Antibody Mutations Against an Impact N-Terminal Domain-Containing Protein

The target is an Impact N-terminal domain-containing protein from the Terrabacteria group.

Target sequence: MKLLNTYTLEVKKSKFICYYYEVNTVEEVKNIIESLKKEHKKARHIPYAYKIDQIIKKSDDKEPSGTSGMPILNIIEKNNLNHVLIAVVRYFGGIKLGAGGLIRAYGNAAKEGIKVN

Starting antibody Fv, numbered sequentially along each chain: VH: EVQLQESGPSLVKPSQTLSLTCSVTGDSVRRNLWSWIRKFPGNKLEYMGYIMSDDYTGYHPSLKSRISITRDTSKNQYYLQLNSVTTEDTATYYCASFNKDVWGAGTTVTVSS VL: DIVLTQSPATLSVTPGDSVSLSCRASQSIDDYLHWYQQKSHESPRLLIKYASTSVSGIPSRFSGSGSGTDFTLSINSVETEDFGMYFCQQDFSDPFTFGGGTKLEIK

The two are predicted to dock like this:
């Protein structure tokens, strides 16, 4: 496994920290997510998506269904990525986002996060 | 399997409040994004609004002064209240789950004297 | 508000024809555009999500394209079961909005 990039987006004082990994196995994904939970103990949500050949999974991690995991997975699929994990750590900033705001924030964090270099 | 079912009156008089219930089975109204959508005569759709997990609501601006979407997690239901209705509110009303593309069958409400 | 303009309002075709339905957004909505079909006396059905992503259980003759402001739903070889209303819908920005619809009808 290899961390390819990180990217931080701020929207209405919430921070969205994208971690873009190259991964080869589901076990690597589980280990990375566990590590992110330990590193970011105060984060309310760590939505993610990954694709390893035919294995495709997403998680909203207690965000409203469809507002985070799907936007992230959409980035993986639209860019034809494979053997990748995108995880976005959210720190709530005190200002609530509507459903459109969440969808855009997670999608944009992932979209910028996959821009390596 | 998630299922949604609308219930409420089929006829409401002008100036009254339209109240509809959406009963949800197979998922919890505490989670997800839950919507009300209506179809007017003439086949035009309007996304009226939604409620999501932290009781945040998003309403169509044209309805903002008259609409309320609420939920009762103990009954696993969410509700539409539309105040001060006119004949222009005559429509088929749908409840829908945003993420799962699950819709109720719809309920036709006529606003008439 | 983001306005979605669908054209044409009505499309009259013979089964077997291939057709394209247009949806234009009043501002960029990236690919946060979804297509629905509604037949008479039925609830709407999701056909395409995120402009071009297929939905399980939807025939492969349905496809979507576009991003930004211009979007197209394509139906290769229309079947008799395809006649009805088609709507685009955006969830890029609150309030979520639908297009005015395109009626696909038999010639």

All structures and binding outcomes here come from prediction, not experiment.

Heavy N32 hydrogen-bonds to target S65, light Y32 packs against target I103 and R104, and light F92 and D94 hydrogen-bond to target R104 and G100, respectively. What follows from heavy N32I with light Y32V, F92Y and D94V?

Prediction: Modelled affinity decreases sharply. No reliable pose emerges, so the cost cannot be traced to any one mutation.

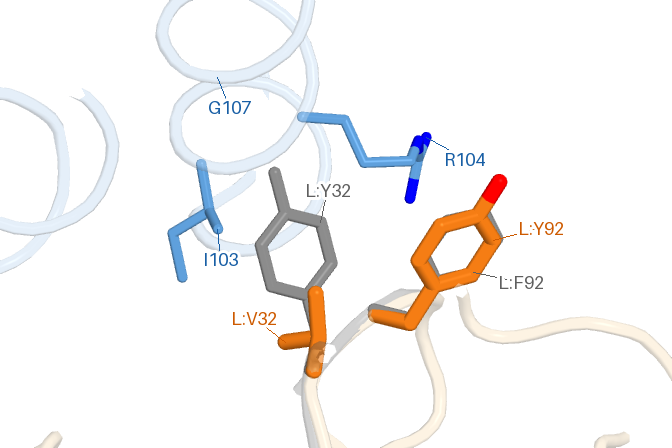
Light F92Y and Y32V overlaid on the earlier pose near target I103 and R104, with old side chains gray, new ones orange and target residues blue. Each close-up shows one of several predicted models, with close polar atoms joined by dashes; the text follows the consensus of the predictions, so the two can differ.

Heavy Y50 hydrogen-bonds to the backbone of target A99, and heavy S53 grazes target P64. How do heavy Y50F and S53F fare?

Prediction: The mutant badly underperforms in silico. Heavy F50 still touches target A99 but lacks the hydroxyl for the bond, while heavy F53 presses on target E63 and P64. The pose shifts, perhaps from the lost anchor or the added bulk.

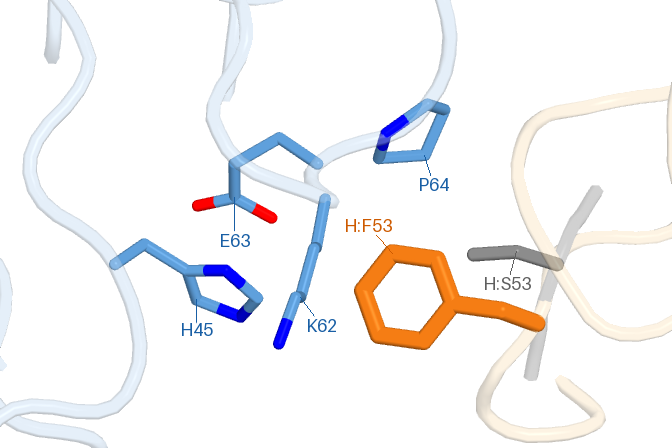
Heavy S53F beside target K62, E63 and P64.

Heavy L33 brushes target A99, which heavy Y50 also contacts. What about heavy L33M with Y50K?

Prediction: Binding is far less likely, by the model, which finds no dependable pose. A flexible, charged lysine may be a poor substitute for a ring against alanine.

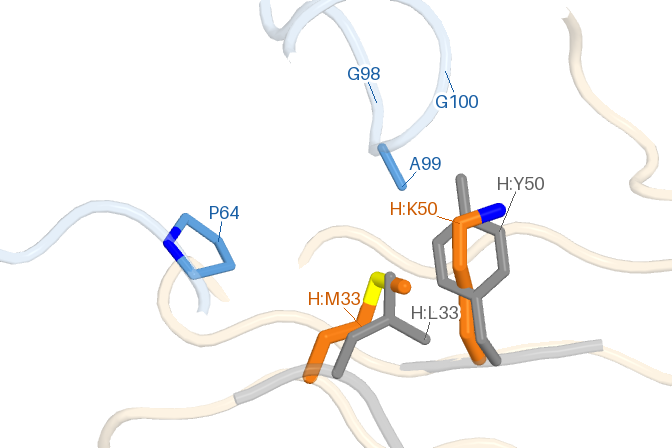
Heavy Y50K and L33M near target G98, A99 and G100.

Heavy D54 rests against target K96, and light T53 skims target N74, E77 and K78. What do heavy D54Y and light T53Y do?

Prediction: The pair is predicted to be very harmful. Heavy Y54 hydrogen-bonds to target R44 and K96, and light Y53 packs on target M70 and E77, but contacts with target S65 and R104 are lost. The new rings may gain peripheral contacts at the center's expense.

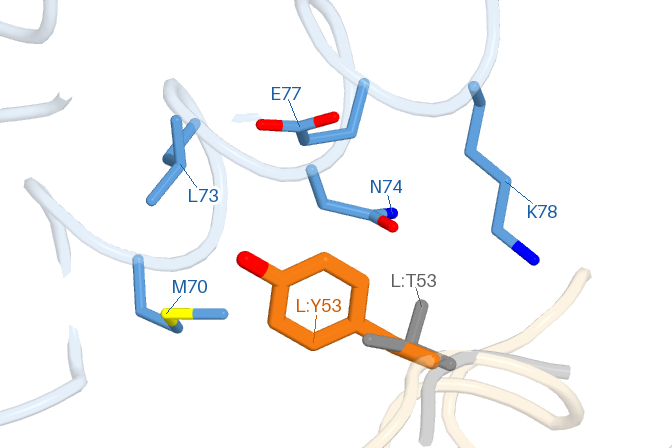
Light T53Y beside target M70, N74 and E77.

Light Y50 lies against target M70 and N74 and makes a backbone hydrogen bond with target K78, which light S52 just reaches. How do light Y50R and S52G compare?

Prediction: The mutant is predicted to bind worse. Light R50 retains only target N74, light G52 has no steady contact, and neighboring contacts loosen. Arginine probably covers the methionine less well than a ring does.

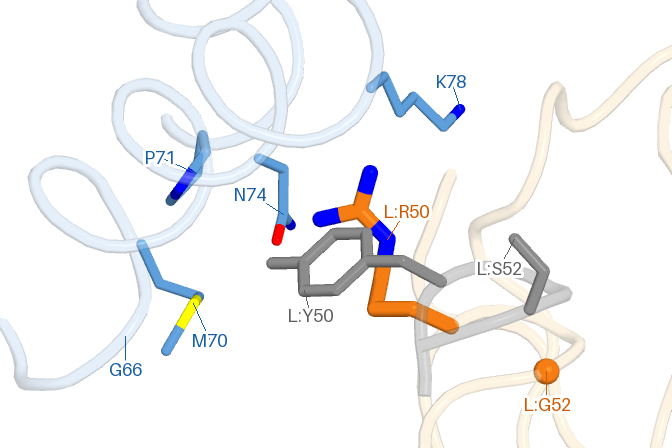
Light Y50R and S52G near target M70, N74 and K78.

Heavy N99 hydrogen-bonds to target S65 and touches target G66. What happens when heavy N99Q joins light Y50Q, at the position facing target M70, N74 and K78?

Prediction: Predicted affinity decreases greatly. Heavy Q99 touches target S65 without bonding, and light Q50 keeps target N74 and K78 but loses M70. Light D31 again loses its bond to target N74, suggesting that the tyrosine supports this patch.

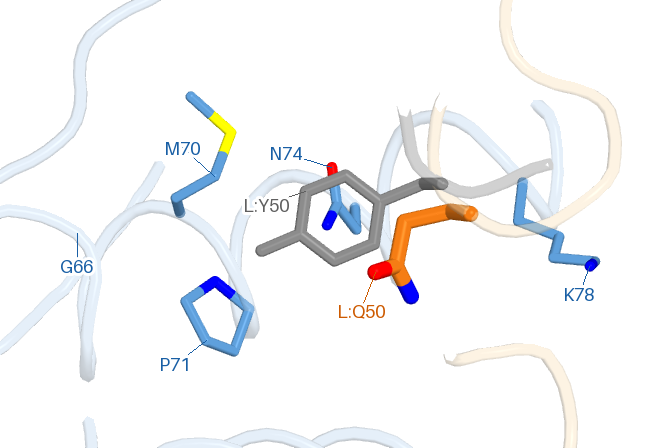
Light Y50Q near target M70, N74 and K78.

Heavy Y50 and S53 meet target A99 and P64, light Y32 covers target I103 and R104, and light S93 grazes that arginine. What comes of heavy Y50F and S53T with light Y32E and S93P?

Prediction: The mutant underperforms by a wide margin in silico, without a trustworthy pose. Losing the bond to target A99 and putting a charge beside hydrophobic target I103 are both plausible causes.

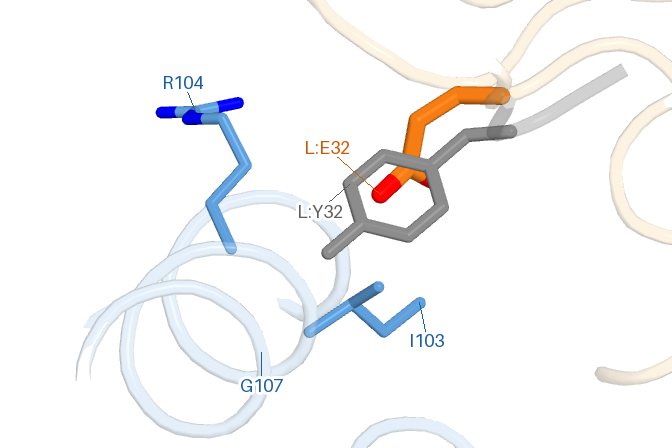
Light Y32E overlaid on the earlier pose near target I103 and R104.

Heavy D54 touches target K96, and heavy N99 sits against target S65 and G66. How does the model treat heavy D54Q with N99W?

Prediction: It rates binding much less likely and settles on no pose. Tryptophan may be too large to sit so close to the target loop.

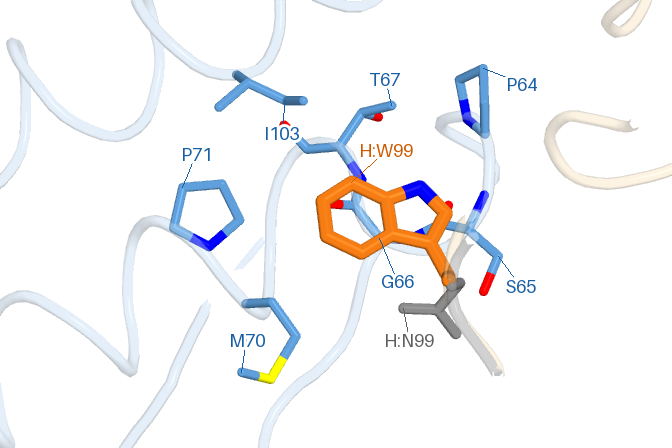
Heavy N99W overlaid on the earlier pose near target S65, G66 and T67.

Light Y50 and S52 face the target helix carrying K78, light D91 packs on target I103, and light F96 covers target A99 and G100. What is the effect of light Y50W, S52L, D91Y and F96Y?

Prediction: The set is predicted to be highly harmful, and the placement is uncertain. All four side chains grow, so crowding is a reasonable guess.

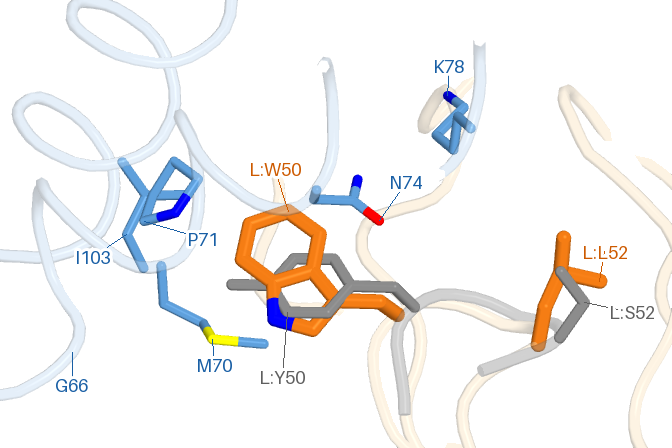
Light Y50W and S52L near target M70, N74 and K78.

Light D31 hydrogen-bonds to target N74 and forms a salt bridge with target K78. Heavy Y50, S53 and N99 meet target A99, P64 and S65. What of heavy Y50L, S53L and N99D with light D31E?

Prediction: This mutant is predicted to bind far worse. With no credible pose, the cause stays open, though heavy Y50 is once more among the residues replaced.

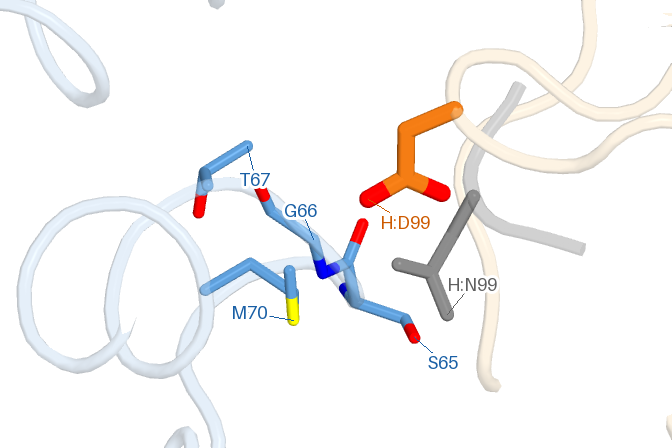
Heavy N99D overlaid on the earlier pose near target S65 and G66.

Heavy S53 grazes target P64, light Y32 and F92 both touch target R104, and light A51 has no steady partner. How do heavy S53N and light Y32F, A51T and F92H perform?

Prediction: Computed affinity decreases. Heavy N53 packs on target P64, light H92 preserves the contacts with target R104, and light T51 stays clear. Light F32 trades target R104 for P71, and hydrogen bonds to target S65 and K78 disappear, hinting at a less snug fit overall.

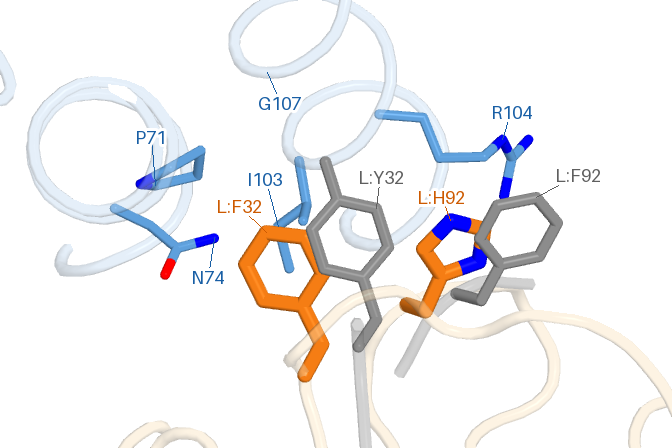
Light Y32F and F92H near target P71, I103 and R104.

Heavy F98 and light Y32 both pack against target I103. What results from heavy F98H with light Y32F?

Prediction: The mutant heavily underperforms in silico. Light F32 keeps target I103 and R104, but heavy H98 hardly reaches the isoleucine. A smaller, more polar ring probably suits it poorly, although the missing tyrosine hydroxyl may also matter.

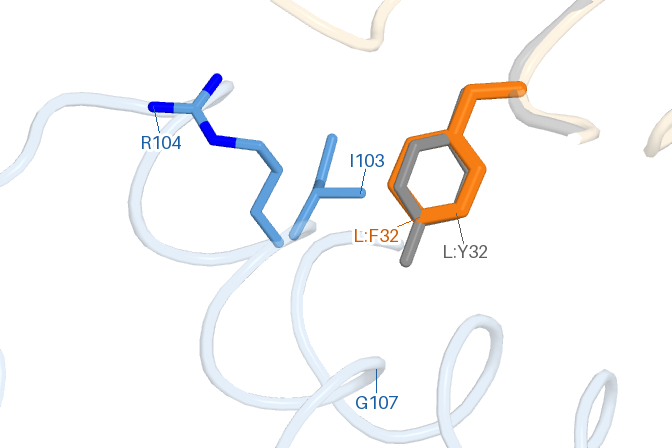
Light Y32F beside target I103 and R104.

Heavy R30 makes no steady contact, while heavy N32 hydrogen-bonds to target S65. Where do heavy R30K and N32G lead?

Prediction: Predicted affinity increases, and this becomes the best design so far. Heavy K30 stays clear, and heavy G32 only brushes target P64 and S65. The hydrogen bond appears dispensable. The contacts do not explain the gain, though glycine may give the target loop room.

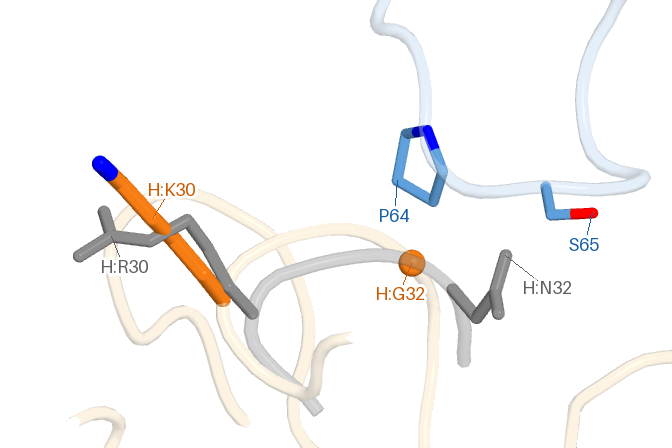
Heavy N32G and R30K near target P64 and S65.

In this design, heavy M52 nestles among target P64, G98, A99 and L102, and heavy D54 skims target K96. What do heavy M52E and D54N bring?

Prediction: The mutant is much less likely to bind, by the model, and has no convincing pose. Burying a carboxylate among these nonpolar residues is probably costly.

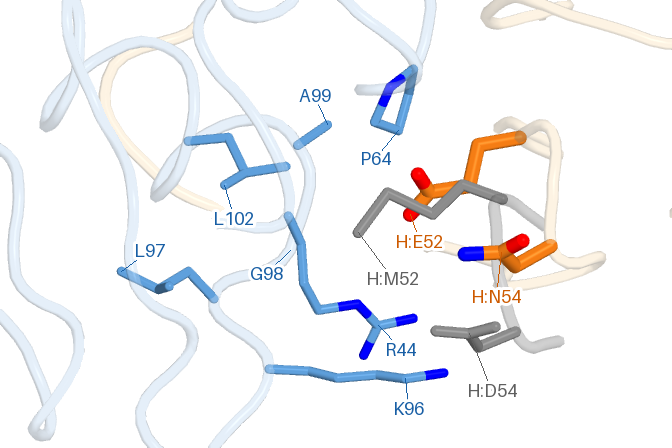
Heavy M52E and D54N near target P64, K96, A99 and L102.

Heavy R31 has no steady partner, heavy S53 grazes target K62 and P64, and light D91 and F92 contact target I103 and R104. How do heavy R31I and S53N with light D91I and F92Y fare?

Prediction: The mutant outperforms the best design so far in silico and replaces it. Heavy N53 hydrogen-bonds to the backbone of target K62, heavy I31 brushes the same loop, and heavy D54 gains a salt bridge with target R44. Light I91 only grazes target I103, while light Y92 keeps target R104. A firmer hold on the loop may help, but heavy S53N and light F92Y also appeared in losing mutants, so credit stays with the combination.

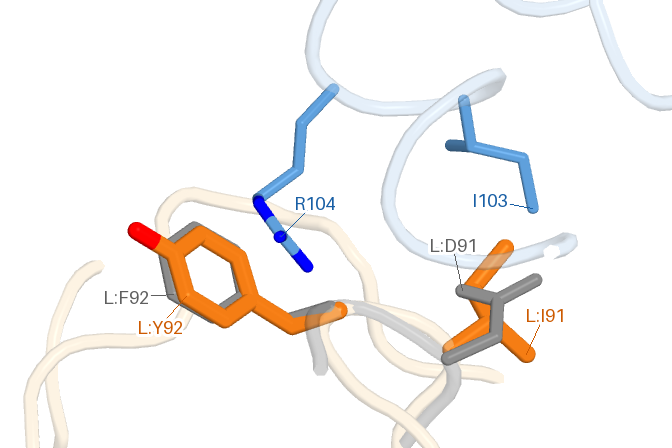
Light F92Y and D91I beside target I103 and R104.

Heavy Y50 still bonds to target A99, next to heavy M52 in its nonpolar patch. What follows from heavy Y50N and M52Q?

Prediction: Modelled affinity decreases steeply. Heavy N50 loses steady contact. Heavy Q52 takes over the bond to target A99 but gives up target P64, G98 and L102, suggesting that the bond cannot make up for lost packing.

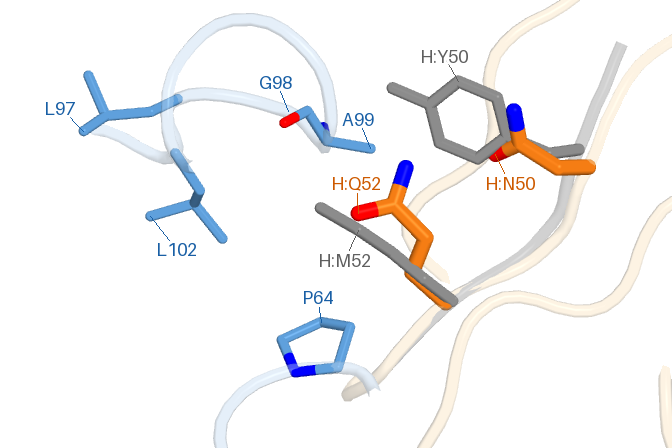
Heavy M52Q and Y50N near target P64, G98, A99 and L102.

Heavy L33 now packs on target A99, and heavy N99 on target S65 and G66. What about heavy L33V with N99G?

Prediction: The pair is predicted to be helpful and is carried forward. Heavy V33 keeps target A99, while heavy G99 only skims the target loop. Smaller residues may ease the fit, consistent with the poor showing of mutants carrying glutamine, tryptophan or aspartate at heavy 99.

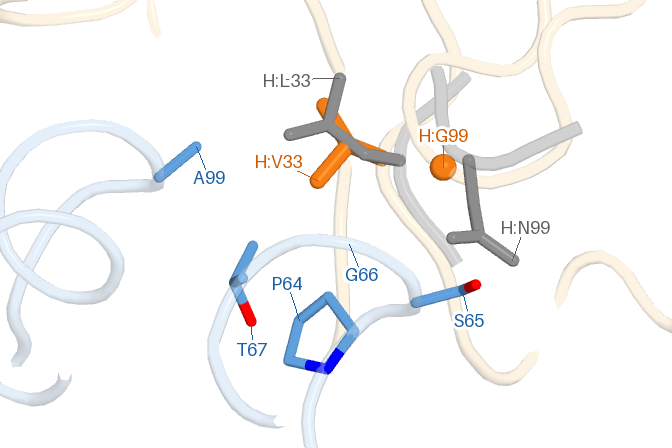
Heavy L33V and N99G near target S65, G66 and A99.

That mutant is the overall best and is predicted to bind far better than the start, with a confidently modelled interface. It carries heavy R30K, R31I, N32G, L33V, S53N and N99G, plus light D91I and F92Y.

Final sequence: VH: EVQLQESGPSLVKPSQTLSLTCSVTGDSVKIGVWSWIRKFPGNKLEYMGYIMNDDYTGYHPSLKSRISITRDTSKNQYYLQLNSVTTEDTATYYCASFGKDVWGAGTTVTVSS VL: DIVLTQSPATLSVTPGDSVSLSCRASQSIDDYLHWYQQKSHESPRLLIKYASTSVSGIPSRFSGSGSGTDFTLSINSVETEDFGMYFCQQIYSDPFTFGGGTKLEIK

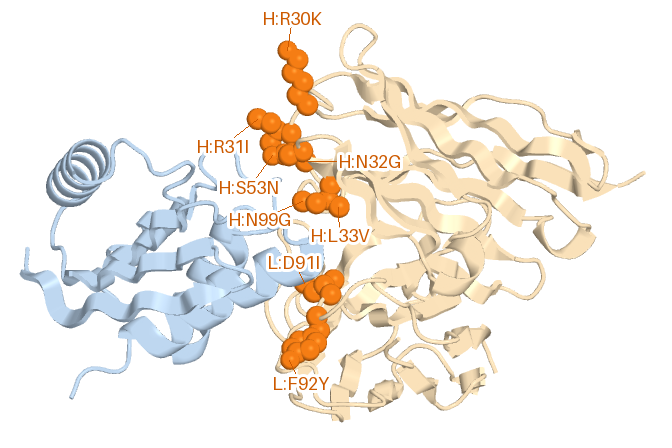
The final complex, with the target pale blue, the binder pale orange and side chains that differ from the start as orange spheres.

Because mutations always came in groups, preferences at single positions are inferences. Around target K96 to G100, the predictions favor heavy Y50 for its ring and its bond to target A99, nonpolar heavy M52 and V33, aromatic heavy Y56 and light F96, and light D94 bonding to the backbone of target G100. Target I103 and R104 are best served by the rings of heavy F98, light Y32 and light Y92. Along target M70, N74 and K78, the model favors light Y50 and acidic light D31, with light K49 resting on the methionine.

Beside target K62 to G66, the predictions favor room, with glycine at heavy 32 and 99, while heavy I31 and N53 hold the loop's edge. They disfavor bulk at heavy 32, 53 or 99, polar replacements for heavy M52 or F98, and replacing heavy Y50, light Y32 or light Y50.